# Nanobody substitutions against a Clostridium HNH domain-containing protein

Target sequence: MKKCRVCGRSSGVELHHIVKRSQCRAMIKAPINHIYLCSDCHRGTKGVHGREGHALDIQLKLALQKELFKLFNKEYYHKDEIEQLLRIDRKDVDMLVKTLRWQQEGYEKIDIIRMCMGGILYSK

Starting nanobody, numbered sequentially along the chain: QVQLVESGGGLVQVGGSLRLSCVVSGSVKKLVYMGWYRQAPGKRREMVADIIGEESTNYAGSVKGRFTISRDNAKKTSYLQMNNVKPEDTGVYYCRLILSNSYWGQGTQVTVSS

The two are predicted to dock like this:
């Protein structure tokens, strides 16, 4: 049963992409980027899309970033490893790393994570 | 026109200590990520330590327990405290700042001698 990530309700939950398509298209299909929110936490005044939702949006992004650091625990990854870890297809991986410099070891963890977050890193 | 300047490198005896500094200049409001990397002769540049925000630090296995990364946001400065240095720590040390782009300092040489 799907539950609201914020308040725990199981009624009326909707899918929310923590990192939006406009921020990183490659992450739209990544399951780690998917959460469920009830109507209030999604669209209410203090909900992530609401007028006062900036704090919640940042909180969700910080949580996602933390999970990405757990997921990417090596220093370098090749595209096939990124594909497997994020569970996205090769075209999305190509888009994700398009502007990054490749090294013999692959792509560096911190650069992969910041691209997953829309090109920046978050802190409290 | 963000610039990073490392300092504090030099000659240090095996088992000794050294503190590196990286000062960030330019229009930077918040230092989210600061990292230290090193490159030994004939080797690839490697991450040594980094810090995200105030609490989240990460270290290469070869320096864990011996090196400490920290930062002073008021001074826009990151520090790398190097204790119990080994010959393998010899190399050029670079600091890195990540905003929308990645910025690097010019590097500071650390040489560990017996």
């Amino acid at each position: 049963m799907k539950k609201c990530r914020v308040c725990g309700r199981s009624s009326g939950v909707e899918l929310h992409h923590i990192v939006k398509r406009s921020q990183c298209r490659a992450m739209i299909k990544a399951p780690i980027n998917h959460i469920y929110l009830c109507s209030d936490c999604h669209r209410g005044t203090k909900g992530v899309h609401g007028r006062e939702g900036h704090a919640l949006d940042i909180q969700l992004k910080l949580a996602l970033q933390k999970e990405l650091f757990k997921l990417f625990n090596k220093e370098y990854y090749h595209k096939d490893e990124i594909e497997q870890l994020l569970r996205i297809d090769r075209k999305d991986v190509d888009m994700l790393v398009k502007t990054l410099r490749w090294q013999q070891e692959g792509y560096e963890k911190i650069d992969i994570i910041r691209m997953c977050m829309g090109g920046i890193l978050y802190s409290k | 026109q963000v610039q990073l300047v490392e300092s504090g490198g030099g000659l240090v005896q095996v088992g000794g200590s050294l503190r590196l500094s990286c000062v960030v200049s330019g229009s930077v409001k918040k230092l989210v990520y600061m990292g230290w990397y090193r490159q030994a002769p004939g080797k690839r540049r490697e991450m040594v330590a980094d810090i995200i925000g105030e609490e989240s630090t990460n270290y290469a296995g070869s320096v864990k327990g011996r090196f400490t990364i920290s930062r002073d946001n008021a001074k826009k400065t990151s520090y790398l405290q190097m204790n119990n240095v080994k010959p393998e720590d010899t190399g050029v040390y670079y600091c890195r700042l990540i905003l929308s782009n990645s910025y690097w300092g010019q590097g500071t040489q650390v040489t560990v001698s017996s």

Every structure and effect described here comes from a computed prediction of the interface, and none is measured.

## Valine in place of Ile98

The binder's Ile98, in CDR3, packs against the target's Ile110 and Arg114. With valine there, is the nanobody predicted to hold on as well as before?

Yes, about as well, and the starting design stays. Valine keeps the target's Ile110 and trades Arg114 for Leu121. The binder gains a backbone hydrogen bond but loses bonds elsewhere, so the changes may cancel.

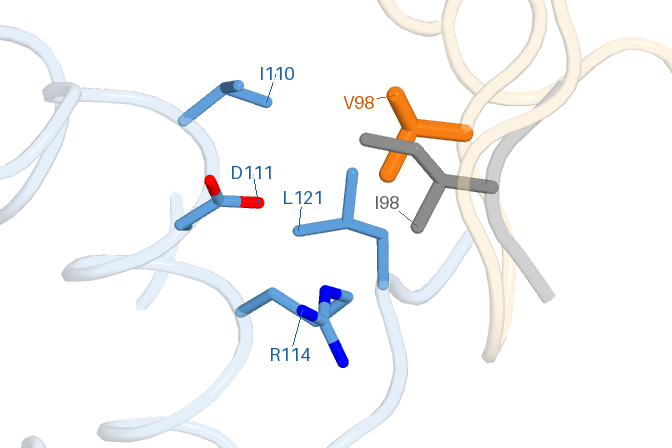
Valine in place of Ile98 near target Ile110, Arg114 and Leu121, with the old side chain gray, the new one orange and target residues blue. The close-ups each come from a single predicted structure, whose polar contacts are dashed; some don't hold up in repeat predictions, and the text doesn't count them.

## Asparagine in place of Lys30

In CDR1, Lys30 hydrogen-bonds to the target's Ser123 and Lys124. What would asparagine do to predicted binding?

It would weaken it greatly. Asn30 makes no lasting contact, probably because it is too short to reach the end of the target chain.

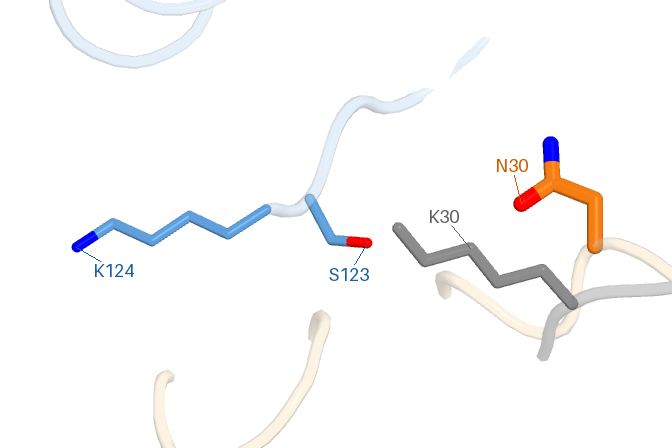
Asparagine in place of Lys30, with target Ser123 and Lys124.

## Lysine in place of Arg96

Arg96, in CDR3, forms salt bridges with the target's Glu108 and Asp111. How does predicted affinity change with lysine?

It falls steeply. Both salt bridges survive, so the contacts do not explain the loss. Arginine's broad, flat guanidinium group may suit the paired acids better than a single amine does.

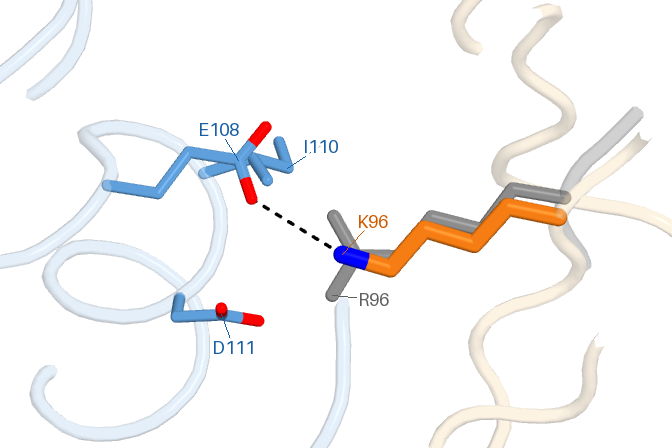
Lysine in place of Arg96, with target Glu108, Ile110 and Asp111.

## Serine in place of Tyr33

Tyr33, in CDR1, lies against the target's Ile110 and Leu121. Is the serine candidate expected to bind more strongly or more weakly?

Far more weakly, and it cannot be placed reliably on the target. A small polar side chain presumably leaves this hydrophobic patch uncovered.

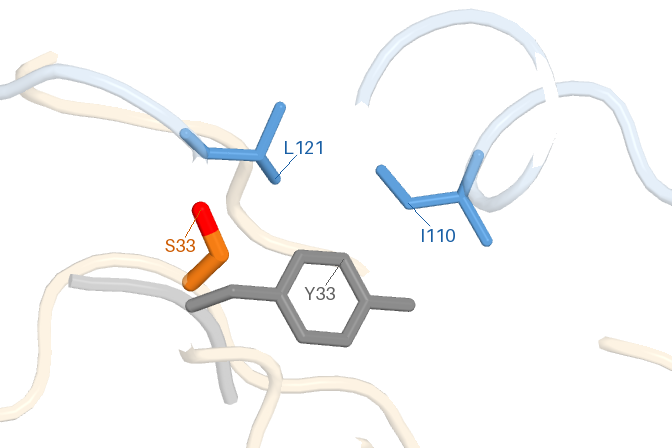
Serine in place of Tyr33, with target Ile110 and Leu121.

## Serine, proline, aspartate and serine in place of Lys30, Val32, Glu54 and Leu99

Lys30 bonds to the target's tail, Val32 rests on its Leu121 and Tyr122, Glu54 has no regular partner, and Leu99 grazes its Gly119 and Ile120. Is this candidate predicted to bind tighter or looser?

Looser. Asp54 gains a salt bridge to the target's Lys66, Ser99 bonds backbone to backbone with its Leu121, and Pro32 keeps the packing. Ser30 loses lysine's hydrogen bonds, which may outweigh those gains.

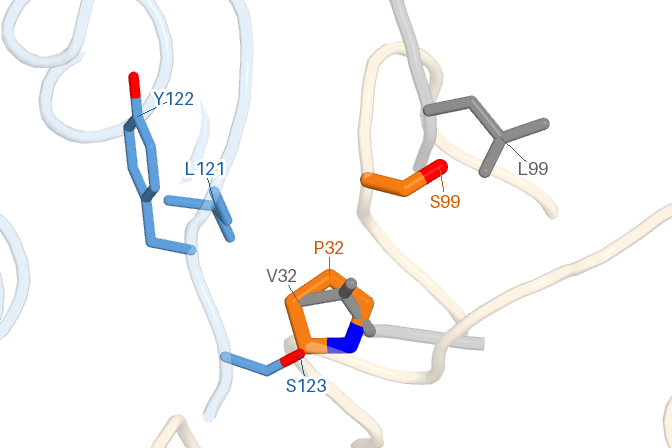
Proline and serine in place of Val32 and Leu99, with target Leu121, Tyr122 and Ser123.

## Aspartate, tyrosine, threonine and arginine in place of Lys30, Val32, Leu99 and Ser100

Lys30 and Val32 grip the target's tail, while Leu99 and Ser100 only brush the target. Would you agree that this candidate should bind better?

No, it is predicted to bind much worse. Tyr32 bonds to the target's Gln65 but leaves Leu121 and Tyr122. Asp30 bonds to its Ser123 but loses the links to the tail's backbone. Either loss could contribute.

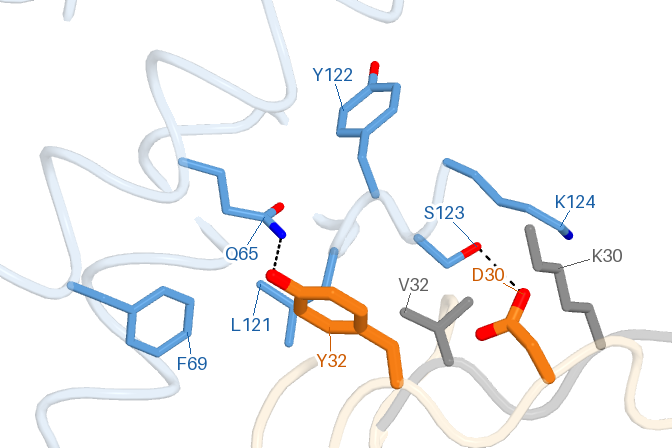
Aspartate and tyrosine in place of Lys30 and Val32, with target Gln65 and Leu121 through Lys124.

## Leucine, arginine, alanine and lysine in place of Lys30, Tyr33, Leu99 and Ser100

Lys30 supplies hydrogen bonds and Tyr33 hydrophobic packing, while the other two contribute little contact. Does the modelled hold stay as good?

No, it is far poorer, with no dependable pose. Leucine's side chain cannot hydrogen-bond and arginine brings charge to a greasy patch, though neither effect is isolated.

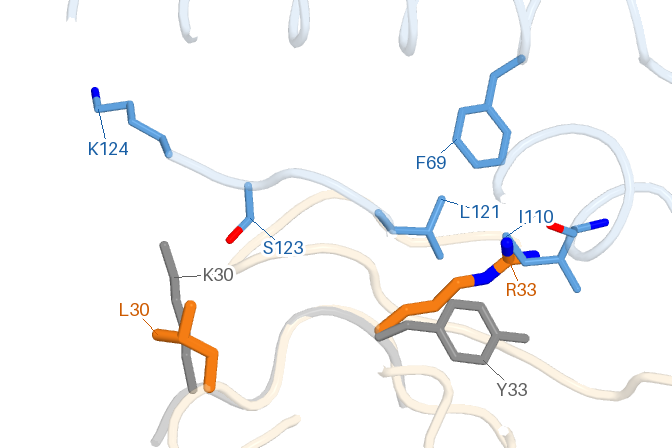
Leucine and arginine in place of Lys30 and Tyr33, laid onto the earlier pose beside target Ile110, Leu121 and Ser123.

## Serine, serine, methionine and asparagine in place of Tyr33, Asn58, Arg96 and Ser100

Tyr33 covers the target's Ile110 and Leu121, Arg96 pairs with its two acids, and Asn58 and Ser100 skim the surface. What would these substitutions do to predicted binding?

They would weaken it severely, leaving the pose uncertain. Ser33 is already very costly alone, and uncharged methionine cannot form salt bridges.

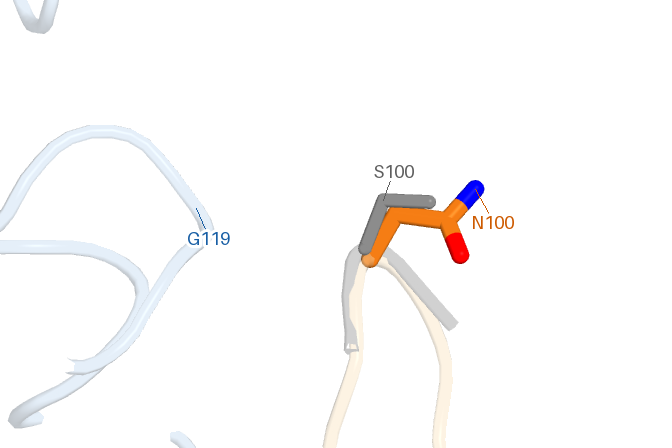
Asparagine in place of Ser100, laid onto the earlier pose beside target Gly119.

## Threonine, proline, glutamine and aspartate in place of Lys30, Ile52, Asn58 and Ser100

Ile52, in CDR2, leans on the target's Phe69, Lys30 bonds to its tail, and the other two make glancing contact. How does predicted affinity respond?

It drops sharply, and no reliable pose emerges. Shortening Lys30 is one plausible cause, and proline could also distort CDR2.

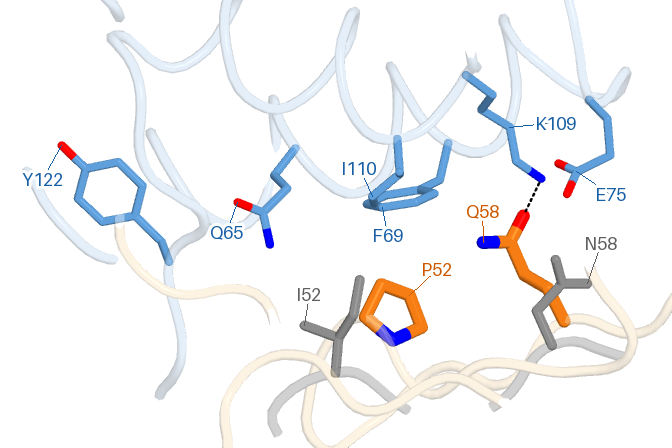
Proline and glutamine in place of Ile52 and Asn58, with target Phe69, Glu75 and Lys109.

## Glutamine in place of Asn58

Asn58, in CDR2, hardly reaches the target's Glu75 and Lys109. Is the glutamine candidate predicted to be stronger or weaker?

Stronger, and it becomes the best design so far. Gln58 packs against the target's Phe69 and hydrogen-bonds to Lys109, apparently because one extra methylene brings the amide within reach. A helpful substitution can thus hide in a losing group, as in the previous candidate.

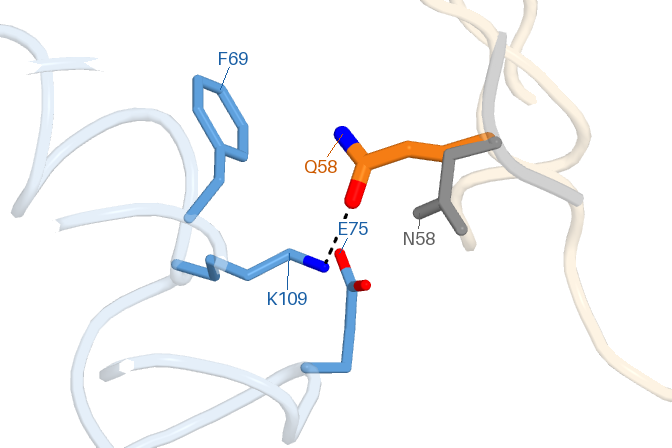
Glutamine in place of Asn58, with target Phe69, Glu75 and Lys109.

## Tyrosine in place of Arg96

Arg96 still bridges the target's Glu108 and Asp111. Against the best design so far, does tyrosine make modelled binding tighter or looser?

Much looser, with no settled pose. A neutral ring probably cannot satisfy the two acids.

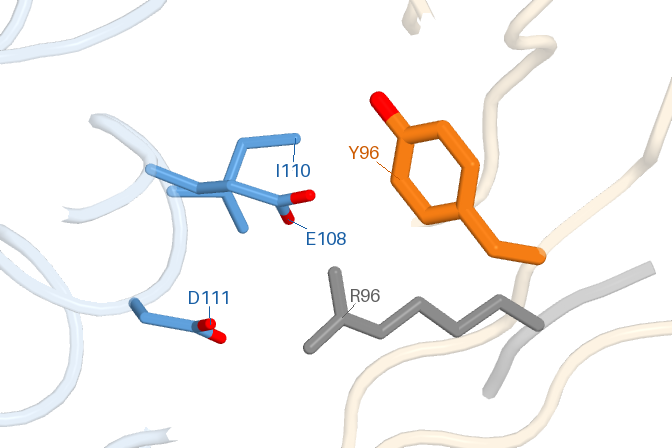
Tyrosine in place of Arg96, with target Glu108, Ile110 and Asp111.

## Phenylalanine in place of Gly53

Gly53, in CDR2, just grazes the target's Ser123. Is it fair to expect better binding with phenylalanine?

No, predicted binding is far worse. Without a trustworthy pose, the contacts offer no explanation, though the ring may not fit its present surroundings.

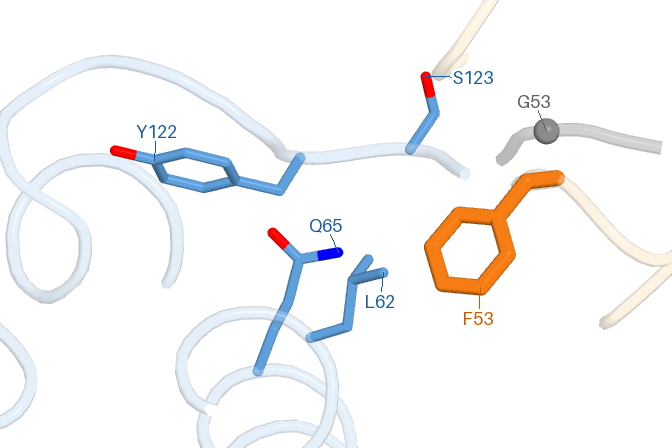
Phenylalanine in place of Gly53, with target Leu62, Gln65, Tyr122 and Ser123.

## Alanine in place of Val32

Val32 now rests on the target's Leu121, Tyr122 and Ser123. Is the alanine candidate predicted to hold on as well?

No, much less well. Of those target residues, Ala32 retains only Leu121, and the binder's Lys30 and Tyr37 each lose a hydrogen bond. A lone methyl group may be too small here.

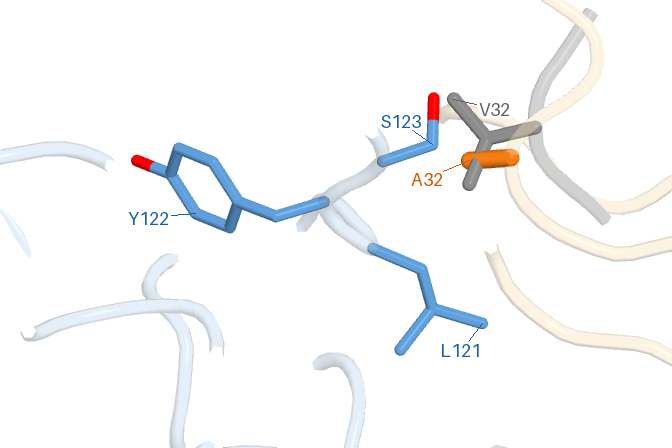
Alanine in place of Val32, with target Leu121, Tyr122 and Ser123.

## Proline, phenylalanine, valine and asparagine in place of Val32, Gly53, Ile98 and Leu99

Val32 lies on the target's tail and Ile98 on its Ile110, Arg114 and Leu121, while Gly53 and Leu99 scarcely make contact. What would happen to predicted binding?

It would improve, and all four substitutions enter the best design so far. Phe53 packs against the target's Leu62, Ser123 and Lys124. Asn99 bonds backbone to backbone with its Leu121, which Pro32 and Val98 also touch.

Phe53 fares badly alone, so its value seems to depend on its companions. Pro32 gives up the same packing as alanine, so those lost contacts cannot fully explain alanine's result. No single substitution can take the credit.

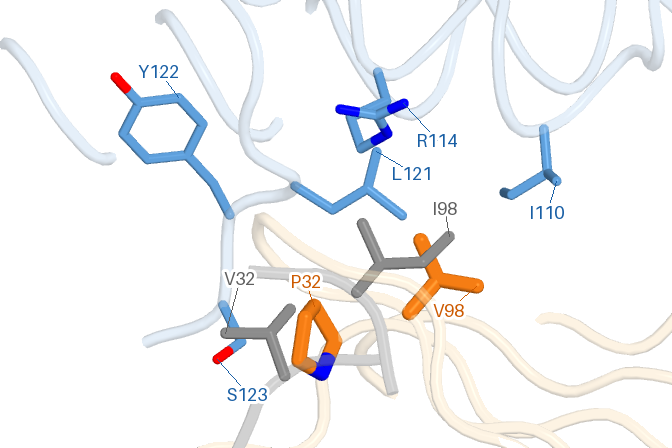
Proline and valine in place of Val32 and Ile98, with target Ile110, Leu121 and Tyr122.

## Arginine, proline, arginine and proline in place of Tyr33, Asp50, Asn99 and Ser100

Tyr33 covers the target's Phe69, Ile110 and Leu121. Asp50 skims its Lys109, Asn99 bonds to its Leu121, and Ser100 touches its Ile120. Which way does predicted affinity move?

It falls a long way, and the pose shifts. Arg33 finds hydrogen bonds but abandons the target's Phe69 and Ile110, while Pro50 and Arg99 lose contact. The new bonds apparently cannot repay these losses.

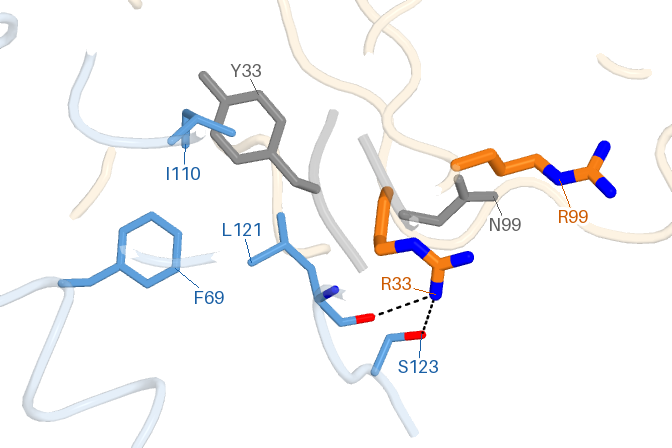
Arginine in place of both Tyr33 and Asn99, with target Phe69, Ile110, Leu121 and Ser123.

## Aspartate in place of Glu54

Glu54, in CDR2, has no consistent partner on the target. Is the aspartate candidate expected to be stronger or weaker?

Stronger, and it becomes the best design so far. Asp54 forms a salt bridge with the target's Lys66. The binder's Asp50 also pairs with the target's Lys109, and Phe53 gains helix contacts. The charge is unchanged, so the shorter side chain probably positions it better.

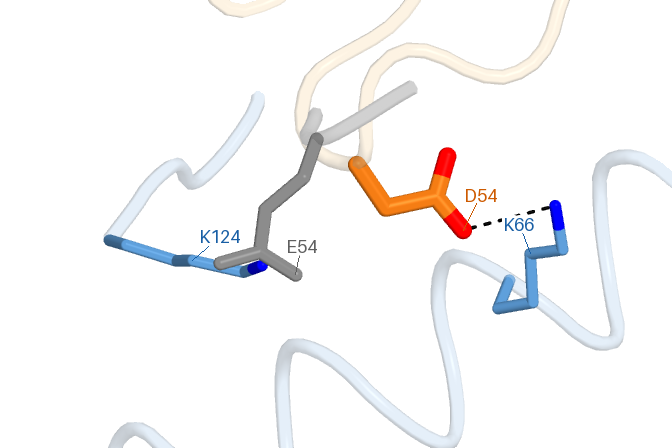
Aspartate in place of Glu54, with target Lys66 and Lys124.

## Asparagine, tyrosine, tyrosine and valine in place of Tyr33, Ile52, Phe53 and Asn99

Tyr33, Ile52 and Phe53 all meet the target's Phe69, and Asn99 bonds to its Leu121. Is modelled binding tighter or looser?

Far looser, in a shifted pose. Tyr52 spreads along the target's helix, but Tyr53 touches less of it, Asn33 misses the target's Ile110, and Val99 loses the backbone bond. The loss may have several sources.

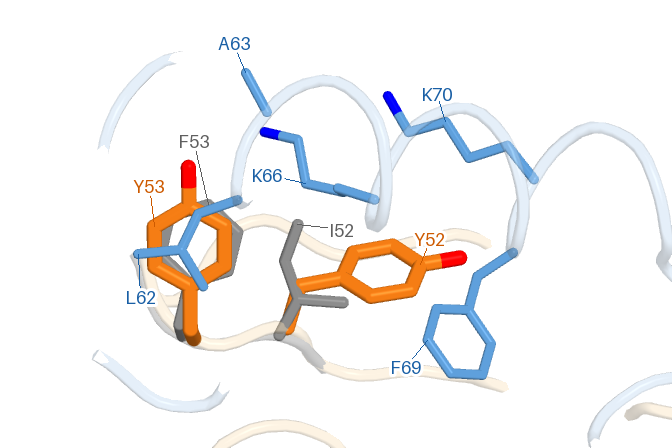
Tyrosine in place of Ile52 and Phe53 near target Leu62, Lys66 and Phe69, with the old binder laid onto the new pose.

## Arginine in place of Ser100

Ser100, in CDR3, touches the target's Ile120 and uses its backbone to bond with the target's Arg114. Would you agree that arginine should bind better?

No, the prediction is about equal, and serine stays. Arg100 keeps the packing without the hydrogen bond, suggesting a tolerant position.

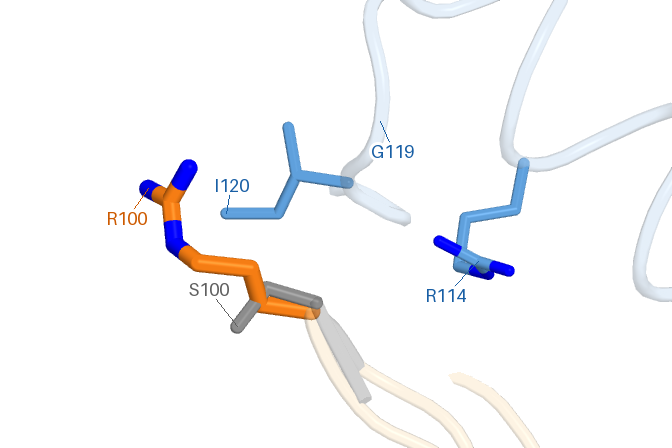
Arginine in place of Ser100, with target Arg114, Gly119 and Ile120.

## Threonine, glycine, asparagine and serine in place of Ile52, Phe53, Gln58 and Asn99

Ile52 and Phe53 press on the target's helix around Phe69, Gln58 bonds to its Lys109, and Asn99 to its Leu121. Is the predicted hold as good as before?

No, it is weaker. Thr52 and Ser99 preserve their contacts, but Gly53 and Asn58 lose theirs, and the binder's Asp50 salt bridge disappears. A looser CDR2 is the likely cause.

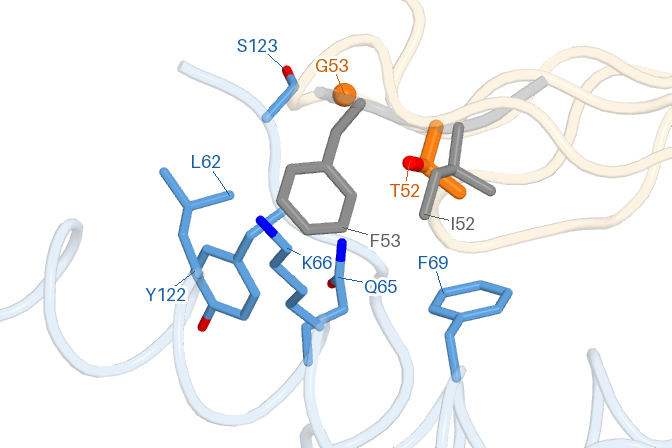
Threonine and glycine in place of Ile52 and Phe53, with target Leu62, Gln65, Lys66 and Phe69.

## What this target wants from a binder

The best design overall carries Pro32, Phe53, Asp54, Gln58, Val98 and Asn99. It has a confidently modelled interface and is predicted to bind far better than the start.

Its sequence is: QVQLVESGGGLVQVGGSLRLSCVVSGSVKKLPYMGWYRQAPGKRREMVADIIFDESTQYAGSVKGRFTISRDNAKKTSYLQMNNVKPEDTGVYYCRLVNSNSYWGQGTQVTVSS

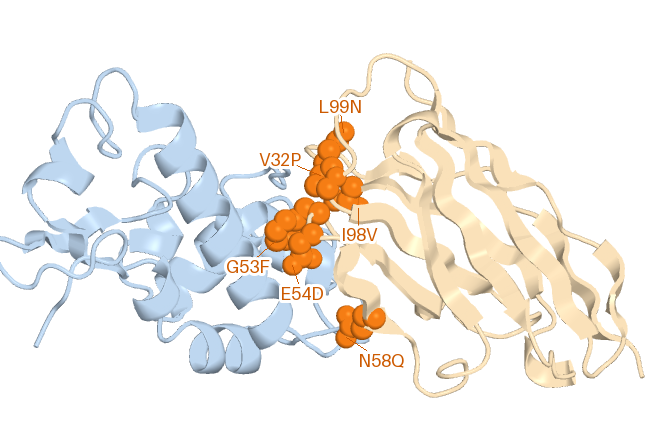
The final complex, with the target pale blue, the binder pale orange and side chains that differ from the start as orange spheres.

The predictions favor hydrophobic cover for the target's Phe69, Ile110 and Leu121, supplied by the binder's Tyr33, Ile52, Pro32 and Val98. Phe53 extends that cover along the helix, but appears in an improvement only together with Pro32, Val98 and Asn99.

Around this core, they favor polar side chains of the right length and shape: Arg96 for the target's Glu108 and Asp111, Asp54 for its Lys66, Gln58 and Asp50 for its Lys109, and Lys30 for its tail. The binder's framework Arg44 pairs with the target's Glu105, and the backbone at binder position 99 bonds to the target's Leu121.

The predictions argue against shortening Lys30, putting alanine at binder position 32, giving up the ring of Tyr33, adding Phe53 alone, or replacing Arg96, even with lysine.